# Changing a nanobody against RidA, one residue at a time

The target is the enamine deaminase RidA from a Rhodospirillaceae bacterium.

Target sequence: MFDPMNPEGVAPPARKYIHTMTVPSGYKLLSISGQVGTLPDGSIPDGIEAQTEAAWANCLKCLEAHDMGMENVYKVVQYLTDPRHRDAHFAIRDRYLGDHNPTSTLLFISALAQPEMLVEVEVFAAGPQ

Starting nanobody, numbered sequentially along the chain: EVQLQASGGGLVQAGGSLRLSCAASGSIYDIIRMAWYRQSPGKERELVAKSAQGKTRDADSVKGRFTISNDAAKNTVDLQMNSLKPEDTAVYYCNALPLVLERGIFYVLDVWGQGTQVTVSS

Here is the predicted structure of the unmutated complex.
């Protein structure tokens, strides 16, 4: 779908992702606002596992609202507030992504919009019209 | 534990109609998507129709002959199949992506029901 490539001369990815993807001309583009670990009632559960599950489930709901799935994702940007949360986040992300390897950016930042927020996931997707 | 119960399959003549029903049960907080798939002998399983986030879609292979409808309060999805053709003969599978709450954690499952045979005679 996106012609995934790790260019020769760039060190191979250290994690489950791909260096480059292209979006074919004429595809519908979907930008999803960063999803934090909020439940449908607006509450924020305790801990990185529960918040990461909620963030990725929110991304999946946004994809499905536009007749897309994880296979349509070409870029993910991940924001964590604590480096110790990385492995738990990756384990959950890998379950949602399955065999799909989009391009990926992960950052450790000092805070999200509220102090109890531990993770935010921003997804970019595309698919045929 | 989430379970899907599919019903409504059977034998029908070409040009006829059939209605499949699928109900999700268990501790379900929300359902992200419900769908119908089918598999003919020697072929890969294919999406037939889905209902997600207030929207529905049918696959090109059924071209508006099949209508999916859902009742979110009952966690059910029906597939109305009209103008049936022999090539619609397949095992039809119900699928859902429920959001569940277990031990304080919300997560998404990928759940499949038992298949139901639809046979369309010429």
């Amino acid at each position: 779908m996106f012609d995934p490539m790790n260019p020769e001369g760039v060190a191979p990815p250290a994690r489950k992702y791909i260096h480059t993807m292209t979006v074919p001309s004429g595809y519908k583009l979907l930008s999803i606002s960063g999803q934090v670990g909020t439940l449908p009632d607006g509450s924020i559960p305790d801990g990185i596992e529960a918040q990461t599950e909620a963030a990725w489930a929110n991304c999946l709901k946004c994809l499905e609202a536009h007749d897309m799935g994880m296979e349509n994702v070409y870029k993910v940007v991940q924001y964590l507030t604590d480096p110790r949360h990385r492995d738990a986040h990756f384990a959950i992300r890998d379950r949602y992504l399955g065999d799909h390897n989009p391009t990926s950016t992960l950052l450790f930042i000092s805070a999200l919009a509220q102090p109890e927020m531990l993770v935010e996931v921003e997804v970019f997707a595309a698919g045929p019209q | 534990e989430v379970q899907l119960q599919a019903s409504g399959g059977g034998l029908v003549q070409a040009g006829g109609s059939l209605r499949l029903s699928c109900a999700a049960s268990g501790s379900i907080y929300d359902i992200i998507r419900m769908a119908w798939y089918r598999q003919s002998p020697g072929k890969e399983r294919e999406l037939v129709a889905k209902s997600a986030q207030g929207k529905t879609r049918d696959a090109d292979s059924v071209k508006g002959r099949f209508t999916i409808s859902n009742d979110a309060a009952k966690n059910t999805v029906d597939l109305q199949m009209n103008s049936l053709k022999p090539e619609d003969t397949a095992v039809y599978y119900c699928n859902a992506l429920p959001l569940v709450l277990e031990r304080g954690i919300f997560y998404v499952l990928d759940v499949w029901g038992q298949g139901t045979q639809v046979t369309v005679s010429s």

All structures and binding outcomes here are computed predictions, and none comes from an assay.

## 1. I32W

I32W is likely to be highly detrimental to binding relative to the template, the best design so far, which for now is the starting nanobody. Ile32 in CDR1 rests against the target's Leu60, Lys61 and Glu64. With tryptophan there, the nanobody cannot be placed reliably on the target, which suggests that the indole is too bulky for this spot.

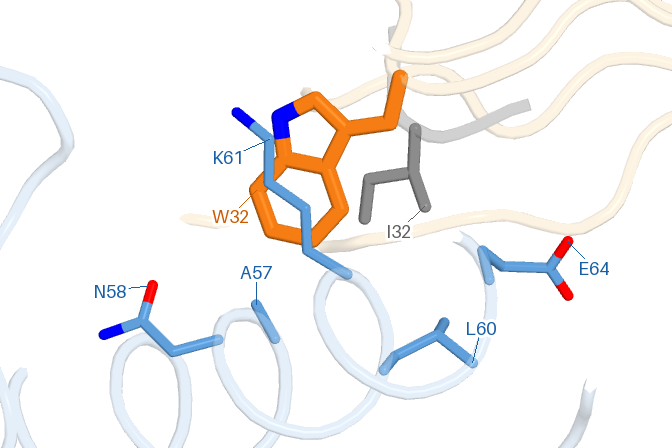
I32W beside the target's Leu60, Lys61 and Glu64, with the old side chain in gray, the new one in orange and target residues in blue. Only one of the repeated predictions is pictured each time, with dashes for its possible hydrogen bonds; the description keeps to bonds found in a majority of the models.

## 2. R57S

Against the template, the R57S mutant loses on predicted affinity. Arg57 in CDR2 lies against the target's Asp67 and forms a salt bridge with it. The mutant has no dependable bound structure, plausibly because short, neutral serine cannot replace that pairing.

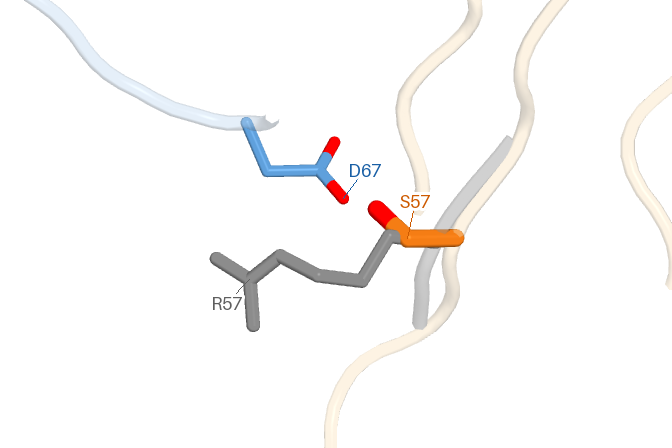
R57S with the target's Asp67.

## 3. R33Y

Mutant R33Y is predicted to be strongly affinity-lowering. Arg33 in CDR1 packs against the target's Glu64 and pairs with its negative charge. Tyrosine gives up the positive charge, which may be why no convincing complex emerges.

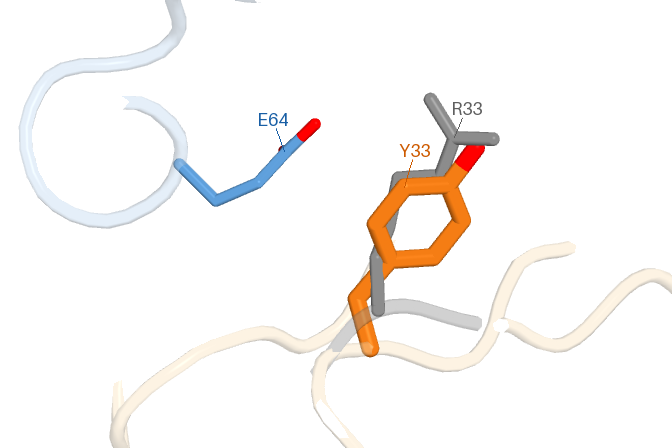
R33Y with the target's Glu64.

## 4. I32N

The I32N mutant's affinity is estimated to be far lower than the template's. Its binding mode is uncertain, but polar asparagine is probably a poor partner for the target's Leu60 and the hydrocarbon stems of Lys61 and Glu64. Together with I32W, this suggests that position 32 needs both moderate size and a nonpolar surface.

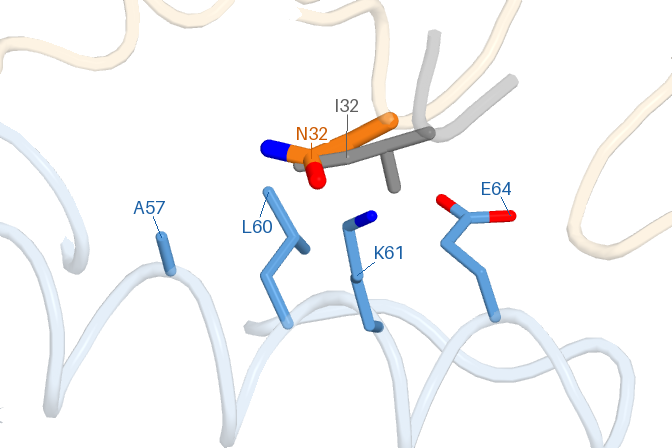
I32N near the target's Ala57, Leu60, Lys61 and Glu64.

## 5. A52H

Relative to the template, A52H is expected to be detrimental to binding. Ala52 in CDR2 only grazes the target's Glu64, and the histidine mutant finds no well-defined position on the target. An imidazole ring may crowd the nanobody side chains already gathered around that glutamate.

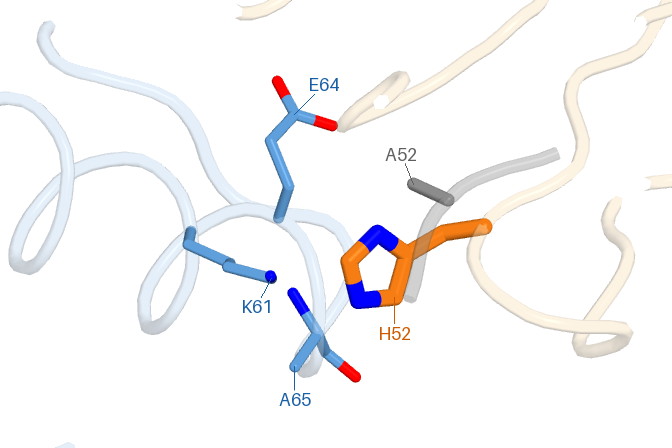
A52H near the target's Lys61, Glu64 and Ala65.

## 6. I105V

The I105V mutant roughly ties with the template on computed affinity. Ile105 in CDR3 touches the target's Ala50, whereas the shorter valine makes no lasting contact. That touch seems to contribute little, and the template keeps isoleucine.

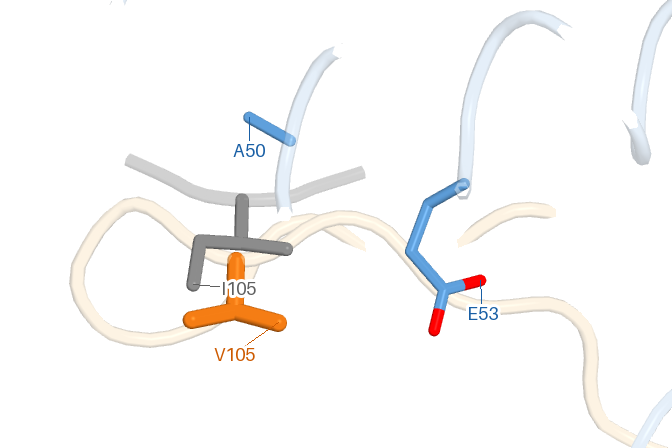
I105V with the target's Ala50 and Glu53.

## 7. D30Y

Mutant D30Y is modelled as affinity-lowering. Asp30 in CDR1 forms a salt bridge with the target's Lys61. No reliable complex is obtained with tyrosine, so the lost charge and the added bulk both remain possible causes.

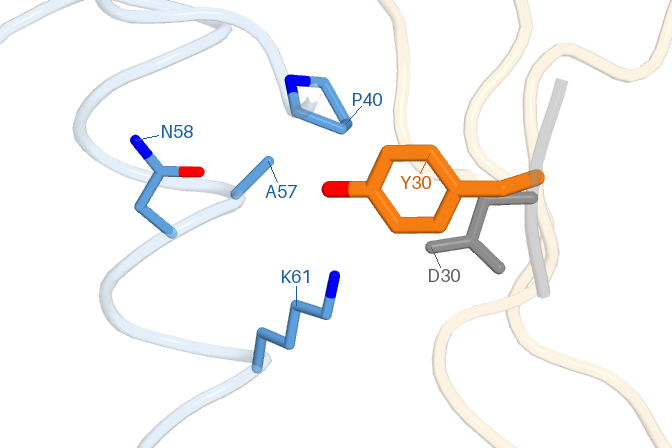
D30Y near the target's Pro40, Ala57, Asn58 and Lys61.

## 8. K50H

The estimated affinity of K50H falls far below that of the template. Lys50 in CDR2 forms salt bridges with the target's Glu64 and Asp67. The mutant's placement is unresolved, but histidine, shorter and mostly uncharged at neutral pH, is unlikely to satisfy these carboxylates.

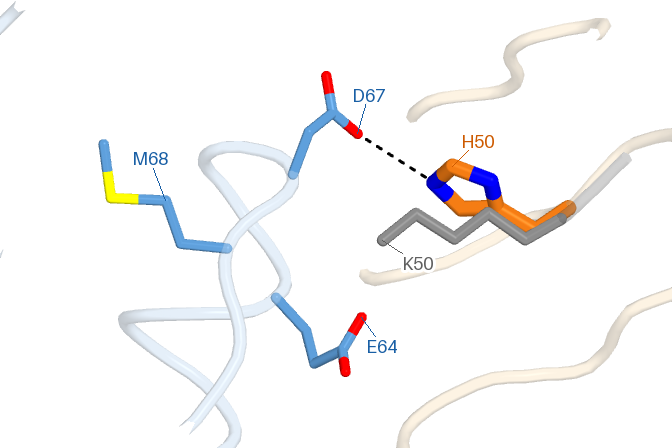
K50H beside the target's Glu64, Asp67 and Met68.

## 9. I105Y

I105Y is predicted to be neutral for binding relative to the template. Tyrosine trades isoleucine's contact with the target's Ala50 for packing against Glu49 and Glu53 and a hydrogen bond to Arg95. Elsewhere, the nanobody's Gln53 loses touch with the target's Glu64.

New contacts need not bring a net gain, perhaps because polar groups must shed water to make them. The starting nanobody remains the template.

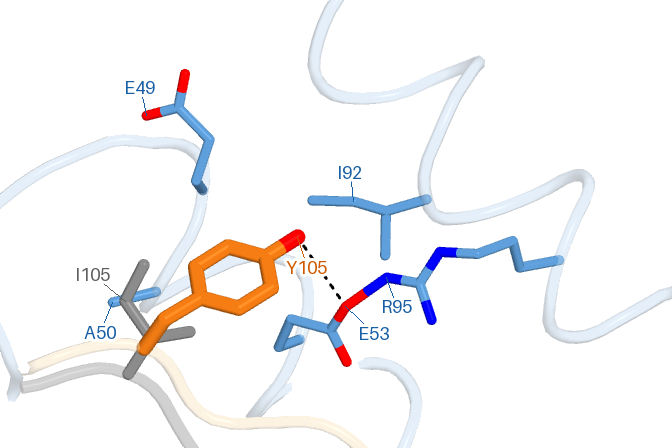
I105Y near the target's Glu49, Ala50, Glu53 and Arg95.

## 10. L99F

Against the template, the L99F mutant wins on predicted affinity. Leu99 in CDR3 rests on the target's Pro40, while phenylalanine reaches the target's loop residue Leu39 and helix residues Glu53 and Ala57. The larger nonpolar ring appears to fill the space between loop and helix better.

Other nanobody residues adjust too. Asp30 now meets the target's Pro40, and Phe106 meets its Ala50 and Glu53. Meanwhile Gln53, Tyr107 and Val108 lose their respective contacts with the target's Glu64, Glu53 and Ala57. L99F is carried forward into the template.

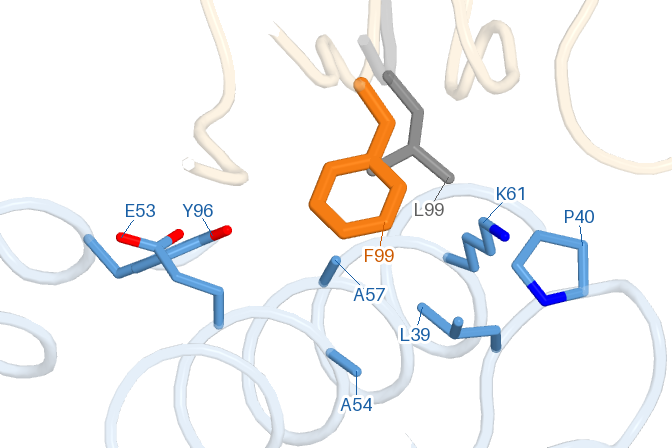
L99F among the target's Leu39, Pro40, Glu53 and Ala57.

## 11. Y29L

Mutant Y29L is computed to be affinity-enhancing relative to the L99F template. Tyr29 in CDR1 leans on the target's Pro40, which leucine only brushes. However, the nanobody's Asp30 gains packing against the target's Lys61, and Phe99 gains contacts with the target's Pro40 and Ala54.

A smaller side chain may let these neighbours settle closer, so it pays to look beyond the changed residue. The template now carries both L99F and Y29L.

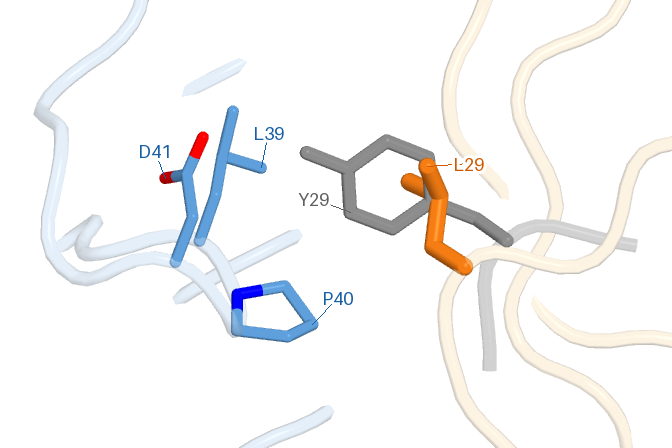
Y29L beside the target's Leu39, Pro40 and Asp41.

## 12. D58Y

The D58Y mutant's affinity is estimated to be close to the template's. Neither aspartate nor tyrosine at this CDR2 position holds a contact with the target, which probably explains the indifference. The change is not kept.

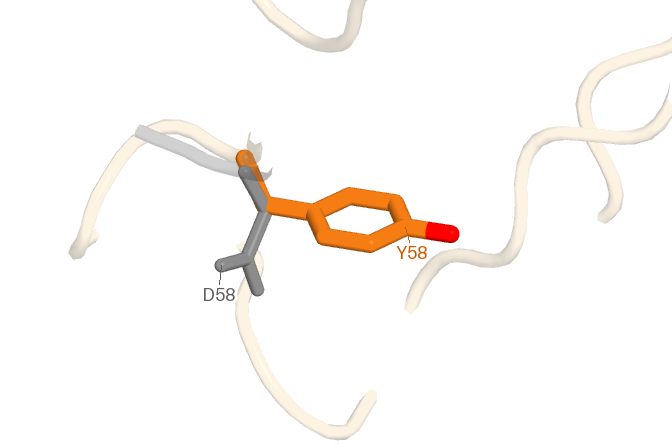
D58Y, with no target residue near enough to be drawn.

## 13. F99Y

Relative to the template, F99Y is expected to be very detrimental to binding. Phe99 sits against the target's Leu39, Pro40, Ala54 and Ala57, and tyrosine retains only Pro40 and Ala57. The nanobody's Asp30 also stops packing against the target's Pro40 and Lys61, and Phe106 parts from the target's Pro45.

The only addition is a hydroxyl group. This largely nonpolar site seems to lack either the room or a hydrogen-bond partner for it, and Phe99 stays.

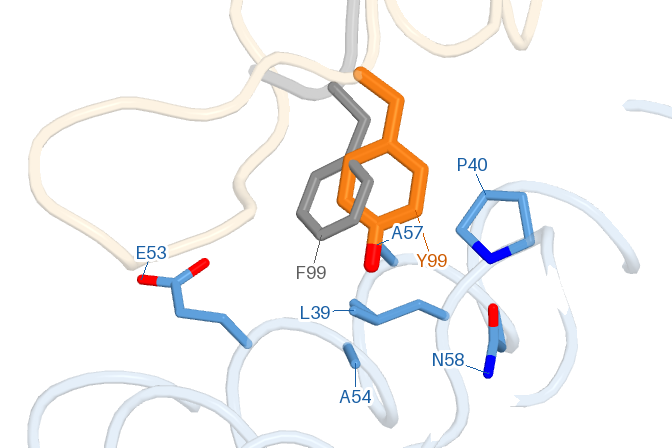
F99Y among the target's Leu39, Pro40, Ala54 and Ala57.

## 14. R33Y with Y29L and L99F

Tried against the current template, the R33Y mutant loses on modelled affinity, though less heavily than it did against the starting nanobody. Tyr33 still touches the target's Glu64 but cannot form the salt bridge, and the nanobody's Lys50 loses its bridge to the target's Asp67. Packing alone apparently does not replace charge here, and the template is unchanged.

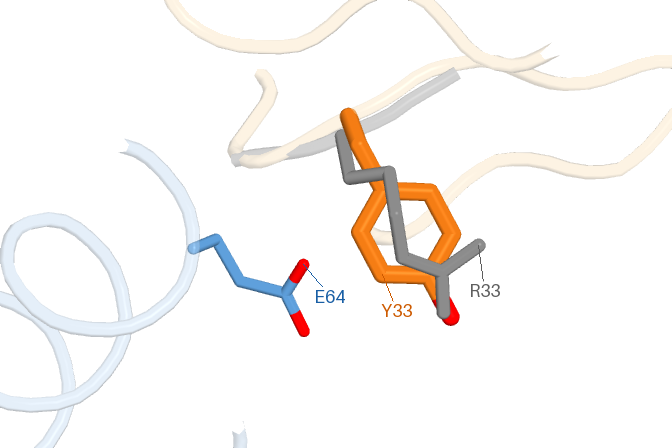
R33Y next to the target's Glu64.

## 15. R33K

Mutant R33K is predicted to be affinity-preserving. Like arginine, lysine lies against the target's Glu64 and forms a salt bridge with it. Set beside the tyrosine mutants, this points to positive charge as the feature that matters at position 33. With no clear gain, the template keeps Arg33.

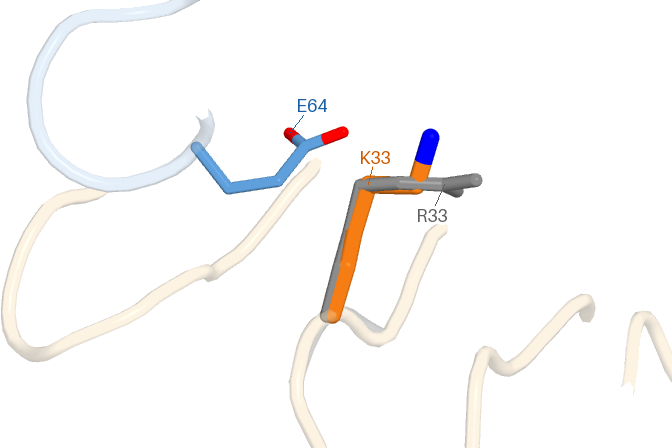
R33K next to the target's Glu64.

## What this target wants from a binder

The best design carries Y29L and L99F. It is predicted to bind far better than the starting nanobody, although confidence in its modelled interface is only moderate.

Final sequence: EVQLQASGGGLVQAGGSLRLSCAASGSILDIIRMAWYRQSPGKERELVAKSAQGKTRDADSVKGRFTISNDAAKNTVDLQMNSLKPEDTAVYYCNALPFVLERGIFYVLDVWGQGTQVTVSS

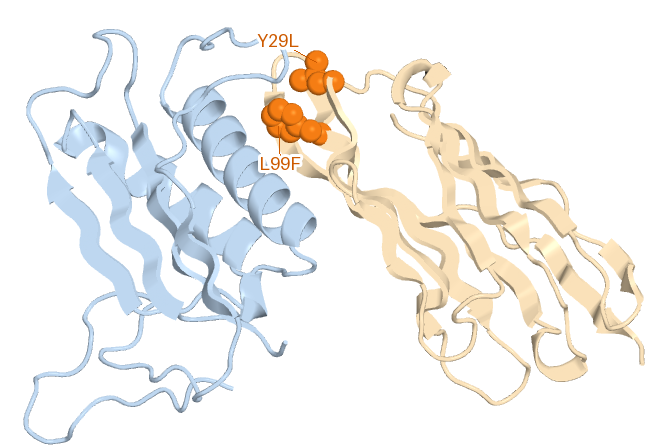
The final complex, with the target in pale blue, the nanobody in pale orange and the side chains changed by Y29L and L99F as orange spheres.

The predictions favor positive charges facing the target's Glu64 and Asp67, supplied by the nanobody's Lys50, Arg57 and either arginine or lysine at position 33. They also favor the acidic Asp30 opposite the target's Lys61. Every tested change that removes one of these charges lowers predicted affinity.

For nonpolar packing, they favor phenylalanine at nanobody position 99, against the target's Leu39, Pro40, Ala54 and Ala57, and isoleucine at position 32, against the helix bearing its Leu60. With Phe99 present, leucine is preferred to tyrosine at position 29. The nanobody's Gln53, Lys55, Phe106 and Val108 also contact the target, but their preferences are untested.

The predictions argue against a hydroxyl on the nanobody's ring at position 99, a very bulky or polar residue at 32, and histidine in place of the small Ala52. Positions 58 and 105 tolerate the changes tried but show no predicted gain from them.